Biochemist: The target is a DHHA1 domain-containing protein from Mesangiospermae: MQKAVKVATEMADTAIADGKAFCISPIDVGLDPAAAREAVVKVMEKKGLPIMVFSKDAVTNKAVVYAGVPVNGDTSKGLEVSEWLTAALGPIKGRCGKGKGGLAQGQGTHATHMKEAMDIATEFASMKLR

The starting antibody Fv, with heavy (HC) and light (LC) chains each numbered sequentially, is: VH: EVQLQQSGTVLARPGASVKMSCEASGYTLRYVTFHWVKQRPGQGLEWIGAIYPKTGDTSYIQKFKGKAKLTAVTSTTSVYMELSSLTNEDSAVYYCTLFNLLLLTTYWGQGTLVTVSA VL: EIVLTQSPVTLSVTPGDSVSLSCRASRDVAIALHWFQQTSHESPRLLIKYVKKLLSGIPSRFSGSGSGTDFTLSINSVETEDFGMYFCQQLGIYWSTFGGGTKLEIK

Predicted starting complex, target first:
């Protein structure tokens, strides 16, 4: 859990340094949605930018995805968390849960395509945020 | 804009197979899924299944497992549906639809009419 | 499997009436609910995506509301071109289902 927050925070710092308005980060918390949520919430609190984290379990070929978009922030204009997560879940055959408070989660059954899921998440957010 | 062009009308006998095609053209087609929908005359819309061409992954509703087979050529925007062991119940219009993951919107083809008769 | 139940099955109105069409999902579909119109033997036309997002070119008399399991399509002041079939759709990337439809017909 704390390692995942550290990794996600470092990825967010890299994204900010590269001039990006959002962060996509793989993390290693297996299929634990609470740990994924903690990483998303902590990074949004500290850095104030949209973030999506991905964690997979190669044995079961499953992945957990957790996304957050800060409410009331200028960087969140045009990016809706449920839409963002829906696009990202495509390659891993996932379903998106109902988003609430700028947070959404999902789980997929084709984690071997997680790299493509991350690429779509990046392109989707880039289109929405300029 | 995205356009879907489906193959033409099919007349078939019971027991035969038919393979129909759907080709997409337009912008922003890197991340798309194709879905197939059945509509018998005077009836509602019935979802058959979907394919993601980039991975070849498919999903089918239980009723169409073993009846319908979806395929795609990797690197193209063309997909196919094959229906096997045709019966009169398979006579319908079959729509190809495209879900664009980046635009989160759908497009519909013009439909392919399949008529099965002795 | 998600089941979408539309009601009423048929709605008879005169032009100028305002109407509401219901779609109920057997489980929570969040905002992944869309509305289609089919007024001819041609393919259905997407009216509203993600519950309430009106497509470009669709008249503002159409609107959508709801979340989770209960969804409504509203038509404020029905016009003659609006008569036809309306379907709700749950649409995921690899999975979808349709409601049975509501027929909007002239009284």
């Amino acid at each position: 859990m704390q390692k995942a927050v550290k990794v996600a925070t470092e990825m967010a710092d890299t994204a900010i340094a590269d001039g990006k308005a959002f962060c996509i980060s793989p993390i290693d918390v297996g299929l634990d949605p609470a740990a994924a949520r903690e990483a998303v919430v902590k990074v949004m609190e500290k850095k104030g930018l949209p973030i999506m984290v991905f964690s997979k379990d190669a044995v079961t070929n499953k992945a957990v995805v957790y996304a957050g978009v800060p409410v009331n922030g200028d960087t969140s204009k045009g990016l809706e968390v449920s839409e963002w997560l829906t696009a990202a879940l495509g390659p891993i055959k996932g379903r998106c849960g109902k988003g609430k408070g700028g947070l959404a989660q999902g789980q997929g059954t084709h984690a071997t395509h997680m790299k493509e899921a991350m690429d779509i998440a990046t392109e989707f957010a880039s289109m929405k945020l300029r | 804009e995205v356009q879907l062009q489906q193959s033409g009308t099919v007349l078939a006998r019971p027991g035969a197979s038919v393979k129909m095609s759907c080709e997409a053209s337009g912008y922003t087609l890197r991340y798309v899924t194709f879905h197939w929908v059945k509509q018998r005359p005077g009836q509602g819309l019935e979802w058959i299944g979907a394919i993601y061409p980039k991975t070849g992954d498919t999903s089918y509703i239980q009723k169409f497992k073993g009846k319908a087979k979806l395929t795609a050529v990797t690197s193209t925007t063309s997909v196919y549906m094959e229906l096997s062991s045709l019966t009169n119940e398979d006579s319908a219009v079959y729509y190809c639809t495209l879900f664009n993951l980046l635009l989160l919107t759908t497009y519909w083809g013009q439909g392919t009419l399949v008529t099965v008769s002795a | 499997e998600i089941v979408l139940t539309q009601s009423p099955v048929t709605l008879s109105v005169t032009p100028g009436d305002s109407v509401s069409l219901s779609c109920r999902a057997s489980r929570d579909v969040a905002i992944a609910l869309h509305w289609f119109q089919q007024t001819s033997h041609e393919s259905p036309r997407l009216l509203i995506k993600y519950v309430k997002k009106l497509l470009s070119g669709i008249p503002s008399r159409f609107s959508g509301s709801g979340s989770g399991t209960d969804f409504t399509l509203s038509i404020n002041s029905v016009e003659t071109e609006d008569f036809g079939m309306y379907f709700c759709q749950q649409l995921g990337i690899y999975w979808s289902t349709f409601g049975g439809g509501t027929k909007l017909e002239i009284k």

Structural biologist: Every structure and binding effect we discuss is computed, not measured.

Biochemist: HC Y31 rests against target E116 and I120, and HC T55 against target H113. What's the likely effect of HC Y31->L with HC T55->V?

Structural biologist: Likely a loss in binding. The candidate has no reliable modelled placement, so there are no contacts to interpret. Losing the broad aromatic ring may matter, but neither replacement can be blamed alone.

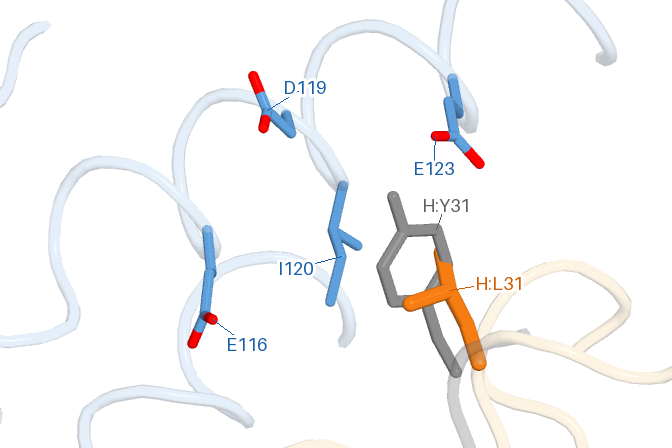
HC Y31->L near target E116, D119, I120 and E123, with the old side chain gray, the new one orange and target residues blue. Only one of the repeated predictions is pictured each time, with dashes for its possible hydrogen bonds; only those that persist from model to model count as bonds in the text.

Biochemist: HC Y52 lies against target E116 and hydrogen-bonds to it. Is HC Y52->L worth pursuing for binding?

Structural biologist: No, it is predicted to bind worse. Its position on the target is uncertain, though leucine plausibly suffers from having neither tyrosine's ring nor its hydroxyl.

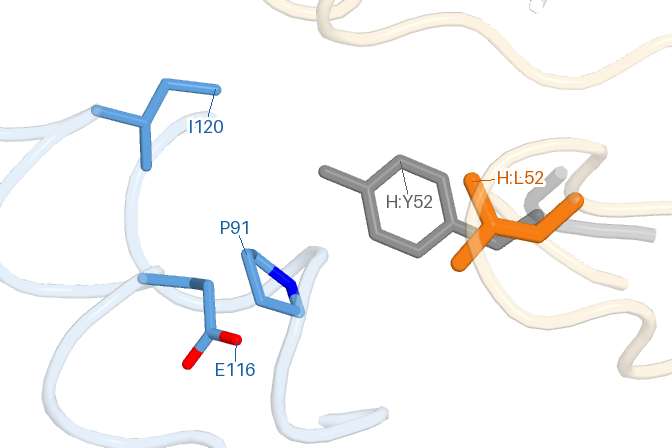
HC Y52->L near target P91, E116 and I120.

Biochemist: HC T55 touches target H113, while HC T58 has no stable partner. Suppose HC T55->I and HC T58->W are introduced. What happens to binding?

Structural biologist: It likely improves greatly, and this candidate becomes the parent sequence. HC I55 touches both H113 and E116 on the target, while HC W58 makes no consistent contact here. The larger, nonpolar isoleucine may fit that surface more closely, but the two replacements' contributions can't be separated.

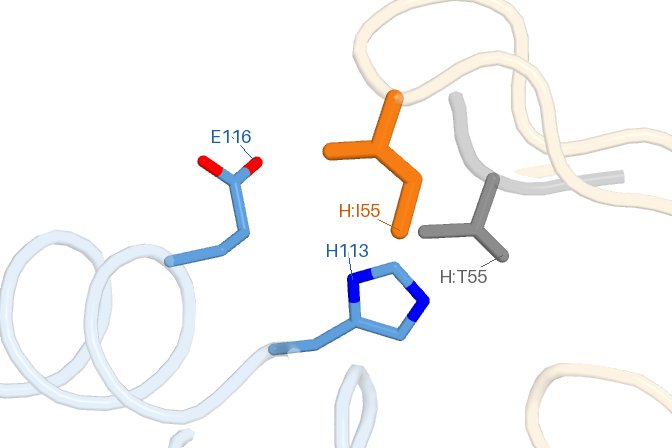
HC T55->I near target H113 and E116.

Biochemist: HC L102, in the third heavy-chain loop, sits against target E123, F124 and M127. Would HC L102->P make the binder better?

Structural biologist: Probably not; it looks worse. Proline keeps only target E123, although HC Y31 picks up target D119 and HC L101 reaches target P91 and I120. Proline is probably too short to cover the hydrophobic F124 and M127, and it may reshape the loop.

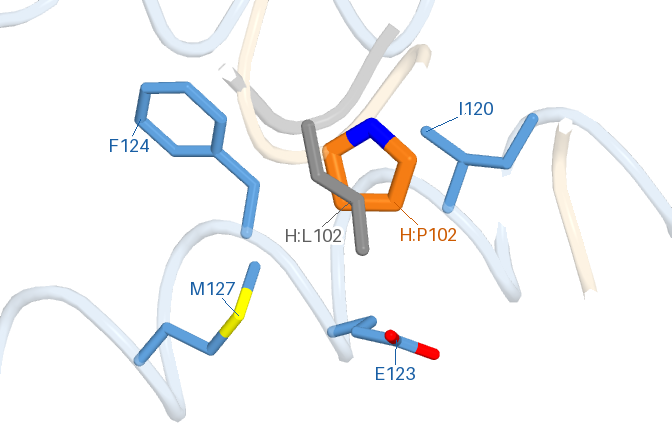
HC L102->P near target I120, E123, F124 and M127.

Biochemist: HC Y52 now touches target P91 as well as bonding to E116, and LC I93 lies on target G90. Evaluate HC Y52->N with LC I93->L: better binder, worse binder, or equivalent?

Structural biologist: A worse binder, by prediction. LC L93 stays on target G90, but HC N52 finds no lasting partner, and HC Y31 and K54 lose target E116. New contacts from HC L101 and L103 don't appear to compensate. Asparagine may be too short, though the LC replacement could also contribute.

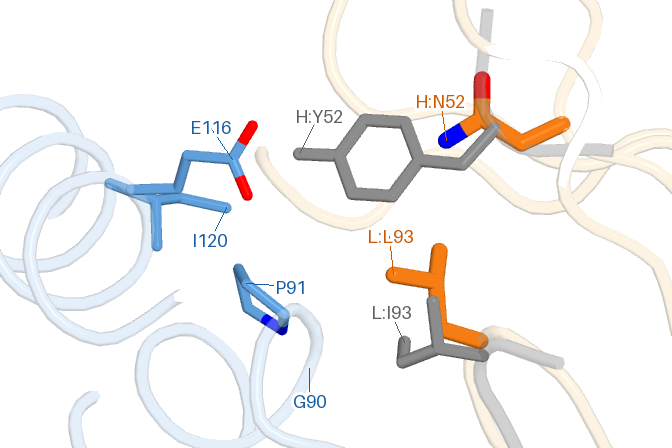
HC Y52->N and LC I93->L near target G90, P91, E116 and I120.

Biochemist: LC Y50, in the second light-chain loop, only grazes target T86. True or false: compared with the parent sequence, LC Y50->W changes binding very little.

Structural biologist: False; predicted binding improves, and the replacement joins the parent sequence. Tryptophan settles against target T86, probably because its larger ring system spans a gap that tyrosine leaves open.

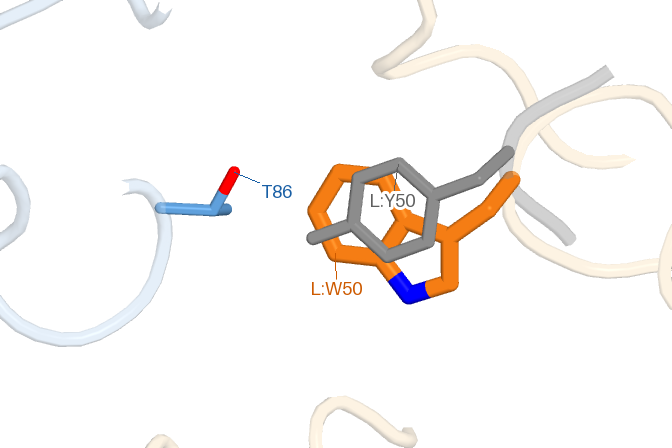
LC Y50->W near target T86.

Biochemist: HC Y52 contacts target P91 and E116, and HC K54 leans on that glutamate and forms a salt bridge with it. What's the likely effect of HC Y52->N with HC K54->R?

Structural biologist: Likely a large loss in binding. Arginine preserves the salt bridge but not the packing, and asparagine makes no stable contact. LC Y94 also loses target P91, while HC D57 gains target K93. Charge pairing alone seems unable to replace a close fit around target E116, though each replacement's share is unknown.

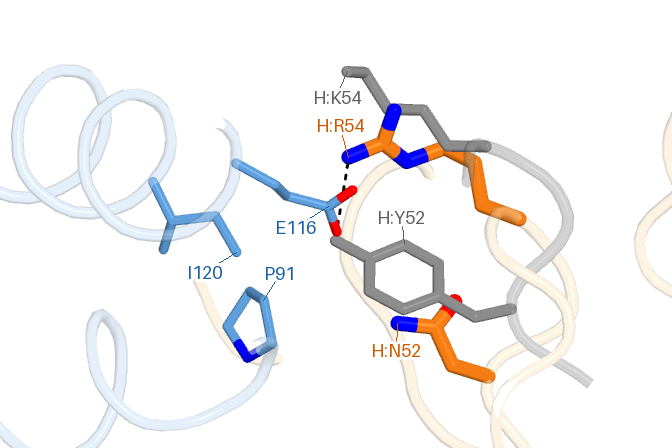
HC Y52->N and HC K54->R near target P91, E116 and I120.

Biochemist: HC Y52 touches target P91 and E116, with a hydrogen bond to the latter. Is HC Y52->F worth pursuing for binding?

Structural biologist: No, it is expected to bind worse. The ring still meets target P91, but its contact with E116 disappears, and HC Y31 and K54 stop packing there too. Only the hydroxyl is removed, which suggests that its hydrogen bond helps seat the neighboring residues.

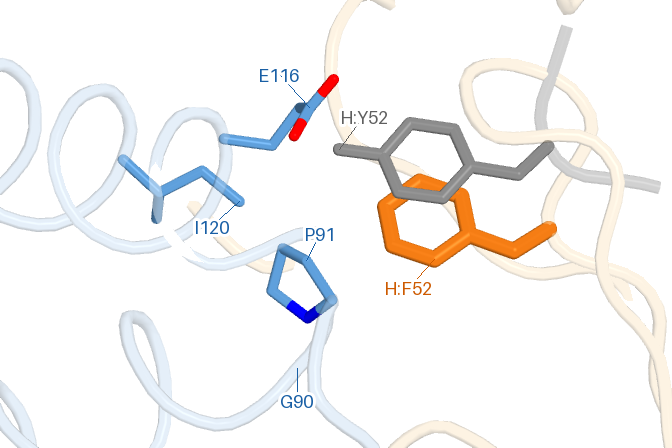
HC Y52->F near target G90, P91, E116 and I120.

Biochemist: Suppose HC Y52->K replaces that same tyrosine beside target P91 and E116. What happens to binding?

Structural biologist: It probably weakens sharply. No dependable arrangement of the complex emerges, so contacts can't explain the result. Lysine could in principle pair with glutamate, but a flexible charged chain seems a poor substitute for a rigid ring bearing a hydroxyl.

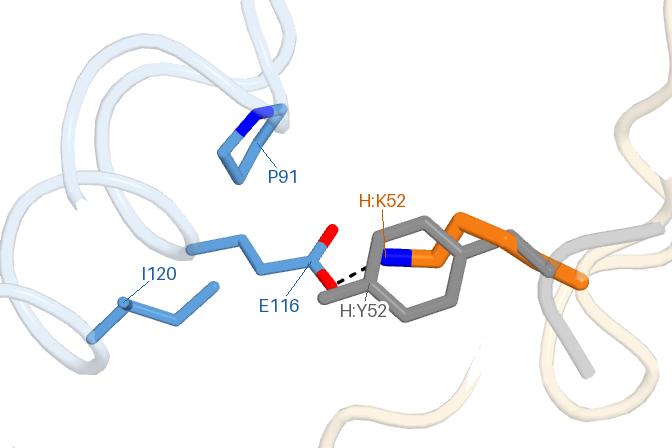
HC Y52->K near target P91, E116 and I120.

Biochemist: LC Y94, in the third light-chain loop, rests on target P91 and K93. Would LC Y94->H make the binder better?

Structural biologist: Probably not; it looks about unchanged, so the parent sequence keeps tyrosine. Histidine holds target K93 and gives up P91, suggesting that a smaller ring suffices in this setting.

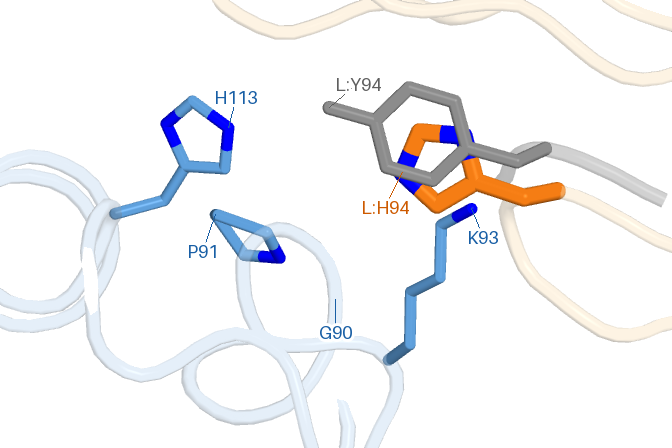
LC Y94->H near target G90, P91, K93 and H113.

Biochemist: LC I93 lies against target G90. Evaluate LC I93->W: better, worse, or equivalent?

Structural biologist: A worse binder, as modelled. Tryptophan touches target G90 and I120, while HC L101 gains target A87 and LC W95 gains target R95. However, HC Y31 and I55 lose target E116, and HC Y52 loses target P91. The bulky double ring may shift how the antibody sits.

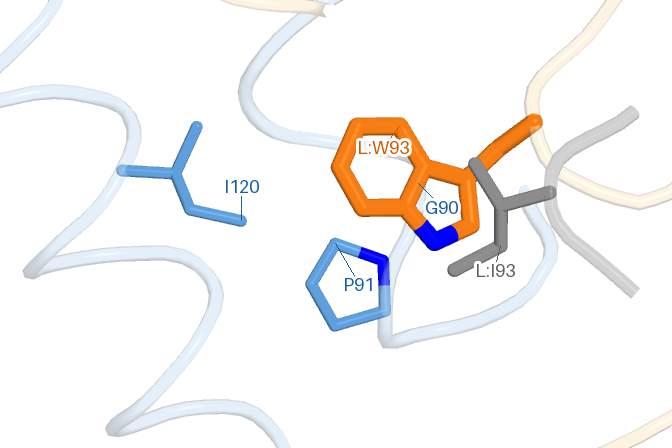
LC I93->W near target G90, P91 and I120.

Biochemist: True or false: compared with the parent sequence, LC I93->F, at that same contact with target G90, changes binding very little.

Structural biologist: False; computed binding improves, and this candidate becomes the parent sequence. Phenylalanine stays on target G90, HC L101 gains target A87 and I120, and LC W95 gains target K93. Glycine leaves backbone exposed, which may suit a single flat ring. Still, HC Y31, Y52 and I55 lose some packing here too, so contacts only partly explain the difference from tryptophan.

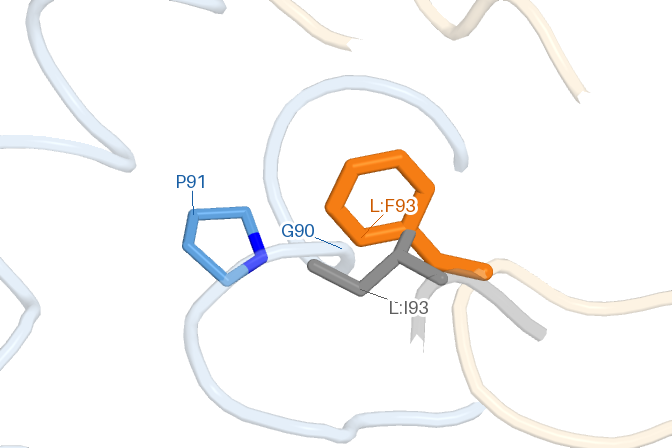
LC I93->F near target G90 and P91.

Biochemist: HC Y52 hydrogen-bonds to target E116, and LC Q90 to target R95. What's the likely effect of HC Y52->D with LC Q90->W?

Structural biologist: Likely no real change, so neither is kept. HC D52 has no steady partner, HC K54 loses its salt bridge, and HC I55 leaves target H113. Meanwhile, LC W90 lies against target R95, and LC D28 forms backbone-mediated hydrogen bonds with target R95 and K98. Gains on the LC side may offset losses on the HC side, but neither replacement appears alone.

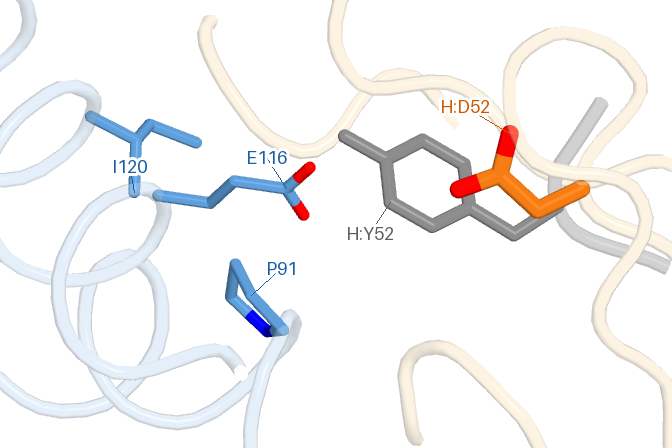
HC Y52->D near target P91, E116 and I120.

Biochemist: HC Y52 bonds to target E116, and LC Y94 touches target K93. Is HC Y52->H with LC Y94->H worth pursuing for binding?

Structural biologist: No, it is predicted to bind far worse. LC H94 keeps target K93 and adds a hydrogen bond to the G90 backbone, but HC H52 makes no lasting contact. HC K54 loses its salt bridge, and HC W58 and LC W95 lose target K93. Since LC Y94->H alone looks neutral in an earlier parent sequence, the HC replacement is the likelier cause.

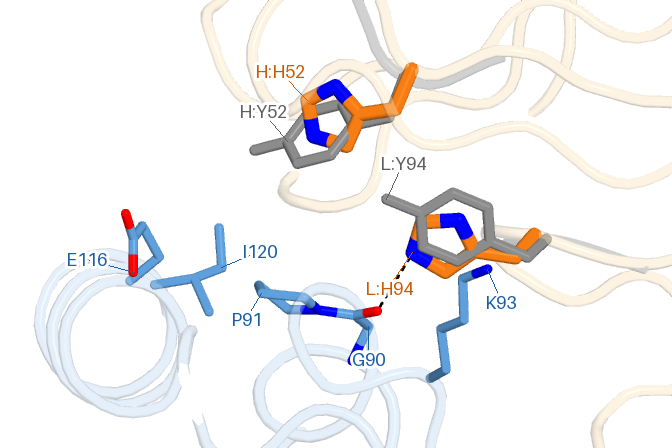
LC Y94->H and HC Y52->H near target G90, P91, K93, E116 and I120.

Biochemist: Which candidate is best overall?

Structural biologist: The one carrying HC T55->I, HC T58->W, LC Y50->W and LC I93->F. It is predicted to bind far better than the start, with a confidently modelled interface: VH: EVQLQQSGTVLARPGASVKMSCEASGYTLRYVTFHWVKQRPGQGLEWIGAIYPKIGDWSYIQKFKGKAKLTAVTSTTSVYMELSSLTNEDSAVYYCTLFNLLLLTTYWGQGTLVTVSA VL: EIVLTQSPVTLSVTPGDSVSLSCRASRDVAIALHWFQQTSHESPRLLIKWVKKLLSGIPSRFSGSGSGTDFTLSINSVETEDFGMYFCQQLGFYWSTFGGGTKLEIK

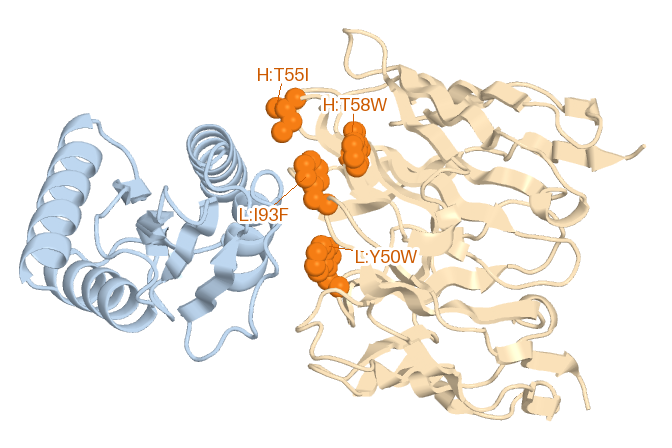
The final complex, with the target pale blue, the binder pale orange and side chains that differ from the start as orange spheres.

Biochemist: What does this target want from a binder?

Structural biologist: The predictions favor tyrosine at HC 52 and lysine at HC 54, both engaging target E116. Other salt bridges join HC R30 to target E123, HC D57 to target K93, and LC K53 to target E83. HC Y31 and the leucines at HC 101, 102 and 104 cover the hydrophobic target surface of A87, I120 and F124.

They also favor tryptophan at LC 50 against target T86, phenylalanine at LC 93 against target G90, and the pairing of HC I55 with HC W58. In the final model, that isoleucine touches target H113 and that tryptophan makes a backbone hydrogen bond with target K93.

They argue against proline at HC 102, tryptophan at LC 93, and replacing HC Y52. Every candidate lacking that tyrosine looks worse, except the one with HC D52 and LC W90, which only breaks even.